Variants of an antibody Fv against a bacterial RidA family protein

Target sequence: MKEIIDTNQAAKPGGHFSQGIKINNRVYVAGQPPVDPKTGKIPETIEEQTRIALINIKHVLEAAGAKLEDVVKINTYLTNVDDFKRYDKVYQEFFTDNLPVRTTIGCSLKGIPLEIDAIAEL

Starting Fv, heavy and light variable domains: VH: EVTLKESGPALVKPTQTLTLTCTFSGFSLANLRARPGWIRQPPGKALEWLANILFIDNKVYNPSLKNRLTISKDTSKNQVVLTMTNMDPVDTATYYCARLGDGGFDVWGQGTMVTVSS VL: DIQMTQSPSSLSASVGDRVTITCLASEDIYKFLAWYQQKPGKAPKLLIYAASSLQSGVPSRFSGSGSGTDYTLTISSLQPEDFATYYCQQDANLTLTFGGGTKVEIK

The site was a mostly helical, highly charged surface of the target. Its acidic residues included E47, E48 and E93, and its basic ones R51, K58, K85, R86 and K89, with hydrophobic I55 and F94 among them. Numbering is sequential along each chain shown. All structures and binding outcomes here were computed rather than measured.

In the starting design, heavy CDR-H2 lay against target E93 and F94. Heavy R33, R35 and D102 formed salt bridges with target E48, E93 and R51, respectively, while the light chain met the stretch from target K85 to T96. Each step was built on and compared with the template, meaning the best design up to that point.

Step 1 changed L to E at heavy position 32 and F to Y at light position 32. The predicted affinity conferred by the pair exceeded that of the template, and both were carried forward. Heavy L32 had made no lasting contact, and the glutamate only grazed target I55. Light F32 had rested against target K85, R86 and K89, of which the tyrosine kept K89. Elsewhere, heavy R35 no longer sat near the like charge of target R51. That relief may have helped, but the contacts gave no clear explanation and neither mutation was tested alone.

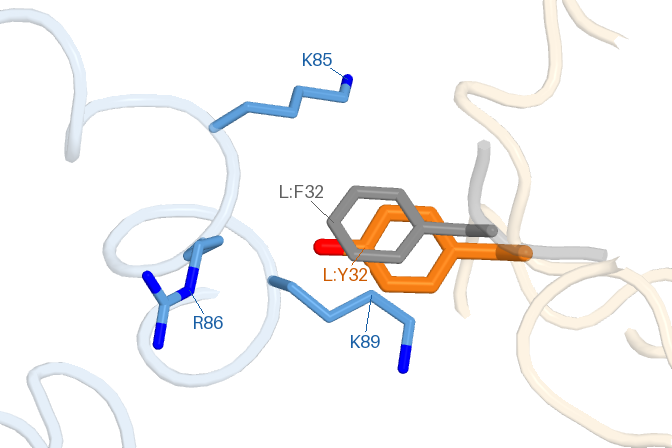
F to Y at light position 32 beside target K85, R86 and K89, with the old side chain gray, the new one orange and target residues blue. Each close-up shows one of several predicted models, with close polar atoms joined by dashes; the discussion ignores those that don't recur across predictions.

Step 2 changed I to L at heavy position 56. As I read the prediction, this was a large loss for binding, and the template stood. Heavy I56 had packed against target K58 and F94, whereas the leucine variant could not be placed reliably on the target. The two side chains share size and hydrophobicity, so the position of the branch likely mattered.

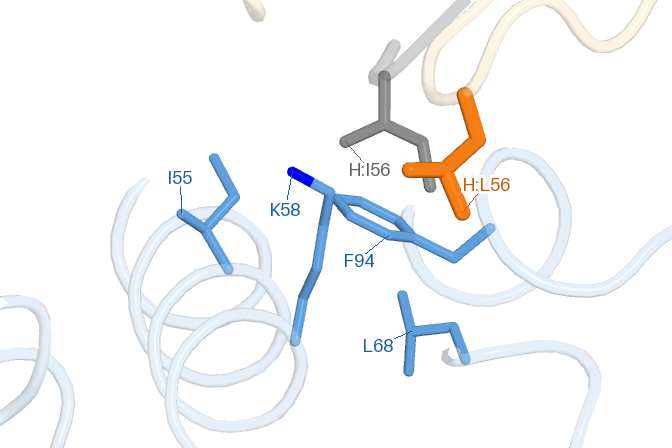
I to L at heavy position 56, with target I55, K58, L68 and F94.

Step 3 changed F to K at heavy position 55 and A to D at light position 92. This variant's predicted affinity sank far below the template's. Heavy F55 had lain against target R51, E93 and F94, with a backbone hydrogen bond to E93, and light A92 had just brushed target K89 and Q92. No dependable bound structure emerged. A lysine near target R51 could have been repelled, though the aspartate may also have contributed.

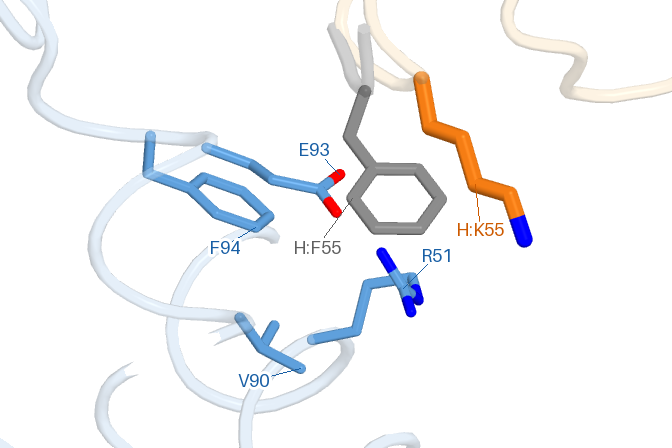
F to K at heavy position 55, with target R51, V90, E93 and F94.

Step 4 changed F to H at heavy position 55 and L to K at light position 94. Predicted affinity after these mutations: sharply reduced. In the template, heavy F55 had covered target R51, E93 and F94, and light L94 had leaned on target Q92, E93 and T96. The variant's placement was too uncertain to assign contacts. Making both packing residues more polar was a plausible cause.

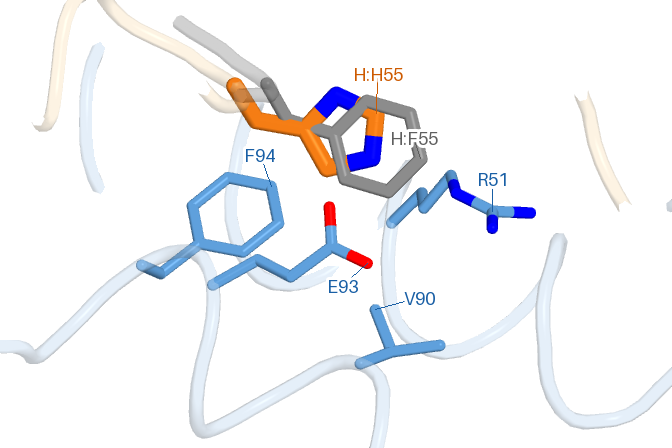
F to H at heavy position 55, with target R51, V90, E93 and F94.

Step 5 changed F to V at heavy position 55 and N to G at heavy position 58. The modelled affinity conferred by the pair trailed the template's by a wide margin. Valine still packed against target R51, E93 and F94 but lacked the backbone hydrogen bond. Glycine gave up the asparagine's hydrogen bonds to the backbone of target E93 and F94, along with its contact with T96. New bonds from heavy E32 to target K58 and H59 did not compensate. I suspected the missing asparagine, although this step did not isolate it.

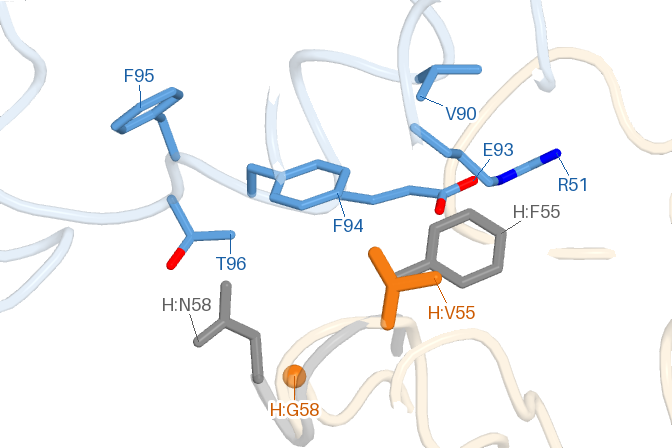
F to V at heavy position 55 and N to G at heavy position 58, with target R51, E93, F94 and T96.

Step 6 changed R to L at heavy position 33 and F to P at heavy position 55. The way I saw it, this was a predicted gain for binding, and both mutations joined the template. Heavy R33 had paired with target E48 but also sat near positively charged target R51. Leucine traded both interactions for packing against target R51 and I55. Proline kept contact with target E93 and F94, so an aromatic ring appeared dispensable in this combination. Heavy E32 also gained a salt bridge to target K58 and a hydrogen bond to H59. The credit could not be divided between the mutations.

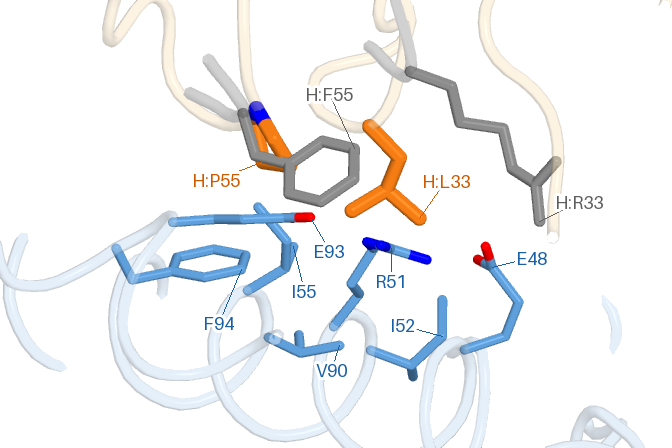
R to L at heavy position 33 and F to P at heavy position 55, with target E48, R51, I55, E93 and F94.

Step 7 changed N to Y at heavy position 58 and A to E at light position 92. The variant's computed affinity fell far below the template's. Light position 92 went from grazing target K89 to forming a salt bridge with K85. However, heavy Y58 rested on target T96 without the asparagine's hydrogen bond to the E93 backbone, and light Y32 lost a hydrogen bond to target E47. As in step 5, bonding to the target backbone seemed hard to replace.

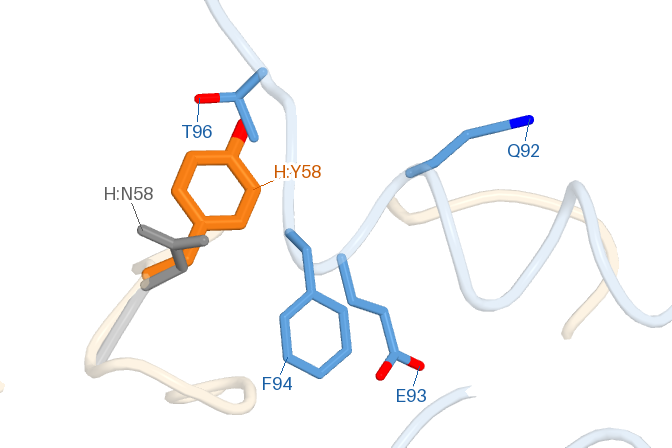
N to Y at heavy position 58, with target Q92, E93, F94 and T96.

Step 8 changed I to W at heavy position 56. Expected affinity after this mutation: greatly reduced. The isoleucine had fitted against target K58 and F94, but tryptophan yielded no trustworthy complex. Bulk may have been a problem, although the leucine result pointed to a stricter requirement for shape.

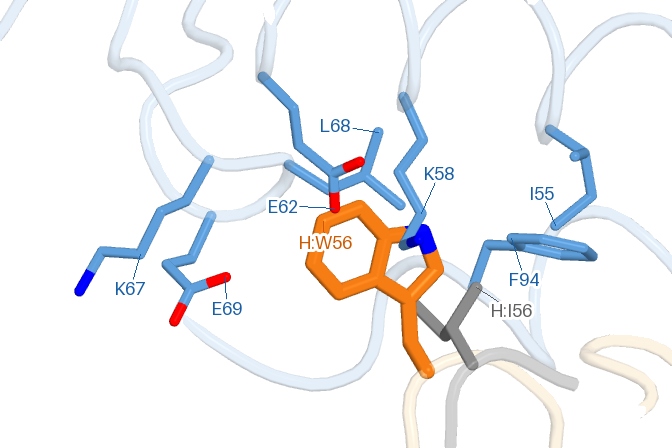
I to W at heavy position 56, with target I55, K58, L68 and F94.

Step 9 changed R to Y at heavy position 35 and Y to E at light position 32. The predicted affinity conferred by these mutations trailed that of the template. Heavy R35 had formed salt bridges with target E48 and E93, despite lying near R51 again. Tyrosine instead packed against and hydrogen-bonded to target R51 and E93. Light E32 gained a salt bridge to target K89 but gave up the hydrogen bond to E47 and the packing against R86 and K89. Either trade could have been responsible.

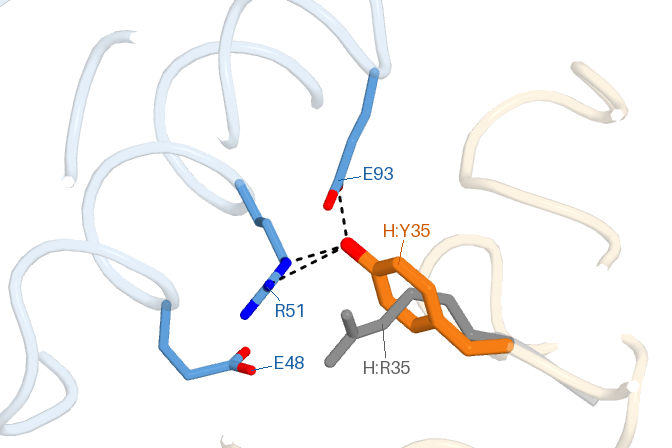
R to Y at heavy position 35, with target E48, R51 and E93.

Step 10 changed R to E at heavy position 35 and L to I at light position 94. To my eye, the computed result was a large loss for binding. Isoleucine preserved the leucine's contacts with target Q92 and E93. Heavy E35 paired with target R51, but lost the arginine's salt bridges and put a negative charge beside target E93. The charge reversal looked the likelier cause, though it was not tested separately.

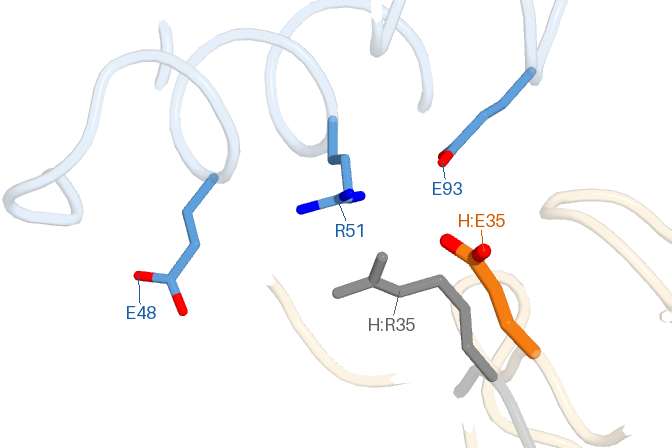
R to E at heavy position 35, with target E48, R51 and E93.

Step 11 changed R to M at heavy position 35 and D to E at light position 91. The variant's affinity was predicted to drop below the template's. Methionine made only glancing contact with target R51 and E93 and could not replace the arginine's ionic pairing. Light E91 kept a backbone hydrogen bond to target K89 but lost the aspartate's salt bridge, perhaps because of its extra length.

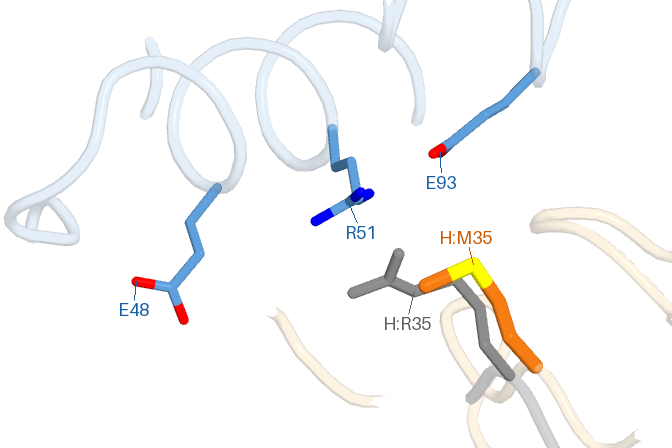
R to M at heavy position 35, with target E48, R51 and E93.

Step 12 changed G to T at heavy position 101, in CDR-H3. Predicted affinity after this mutation: improved. The threonine was carried forward. Neither residue touched the target consistently, but neighbouring heavy D102 now packed against target E47. Threonine allows less backbone freedom than glycine and may have steadied the loop, though the contacts alone did not establish this.

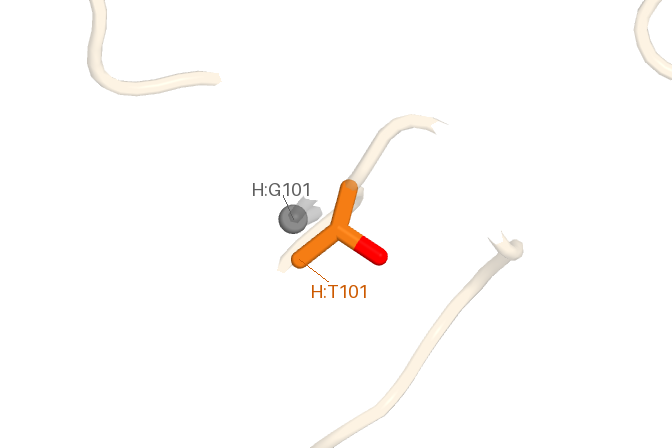
G to T at heavy position 101, with no target residue near enough to draw.

Step 13 changed E to L at heavy position 32 and I to K at heavy position 56. The modelled affinity conferred by the pair lagged far behind the template's. Heavy E32 had engaged target I55, K58 and H59, and heavy I56 had packed against target K58 and F94. The variant had no reliable bound arrangement. Target K58 stood to lose an acidic partner and gain a positive neighbour, either of which could have hurt.

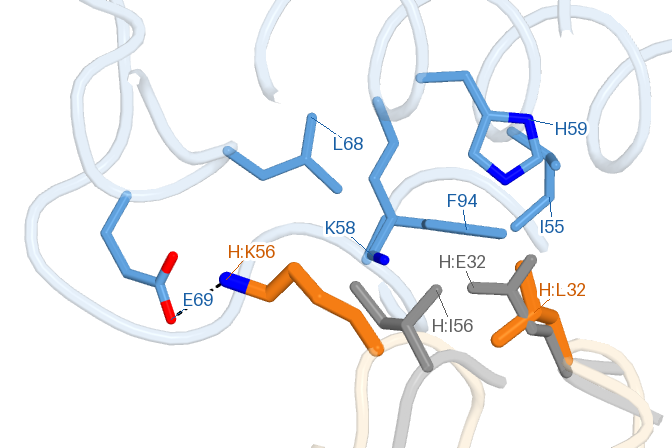
E to L at heavy position 32 and I to K at heavy position 56, with target I55, K58, H59 and F94.

Step 14 changed L to Y at light position 94. I read this as a predicted loss for binding. Tyrosine retained the leucine's packing against target Q92 and E93, extended it to K89, and hydrogen-bonded to K89 and E93. These added contacts did not explain the decline.

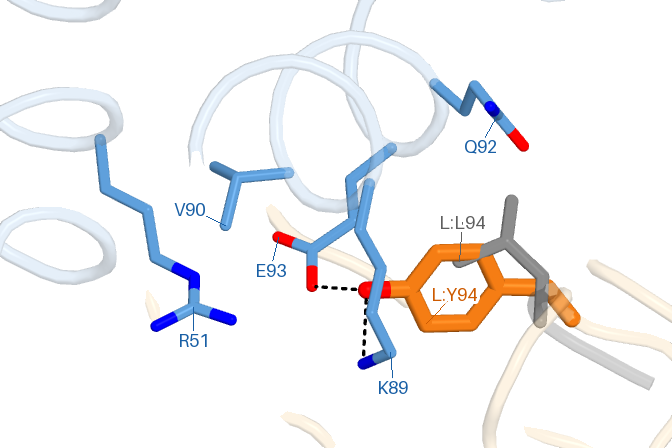
L to Y at light position 94, with target K89, Q92 and E93.

The best design overall came from step 12 and was predicted to bind far better than the start, with a confidently modelled interface. It carried heavy E32, L33, P55 and T101, together with light Y32.

Final sequence: VH: EVTLKESGPALVKPTQTLTLTCTFSGFSLANELARPGWIRQPPGKALEWLANILPIDNKVYNPSLKNRLTISKDTSKNQVVLTMTNMDPVDTATYYCARLTDGGFDVWGQGTMVTVSS VL: DIQMTQSPSSLSASVGDRVTITCLASEDIYKYLAWYQQKPGKAPKLLIYAASSLQSGVPSRFSGSGSGTDYTLTISSLQPEDFATYYCQQDANLTLTFGGGTKVEIK

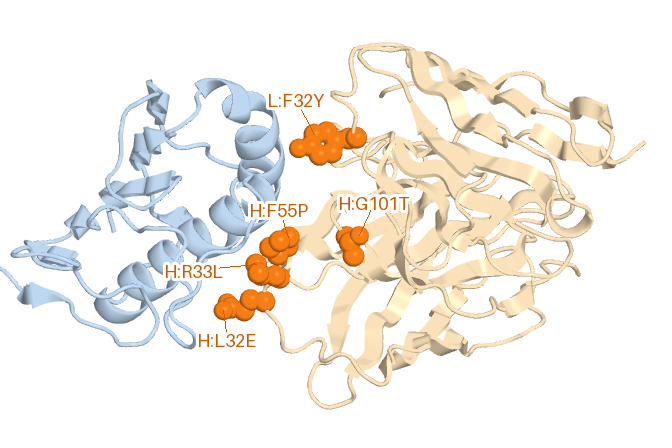
The final complex, with the target pale blue, the binder pale orange and side chains that differ from the start as orange spheres.

The predictions favored a binder that fitted closely around target E93 and F94, with isoleucine at heavy 56 for packing and asparagine at heavy 58 for hydrogen bonds to the target backbone. Proline at heavy 55 did well together with leucine at heavy 33, which covered target R51 and I55. Around this core, the favored design matched charges: heavy E32 with target K58, heavy R35 with target E93, heavy D102 with target R51, and light D91 with target K89. It also had tyrosine at light 32 for packing and hydrogen bonding, leucine at light 94 against target Q92 and E93, and threonine at heavy 101 just outside the interface.

The clearest things to avoid, each tested alone, were leucine or tryptophan at heavy 56 and tyrosine at light 94. Paired mutations also argued, less directly, against lysine or histidine at heavy 55 and against replacing heavy R35 or N58, even when the variant gained a salt bridge.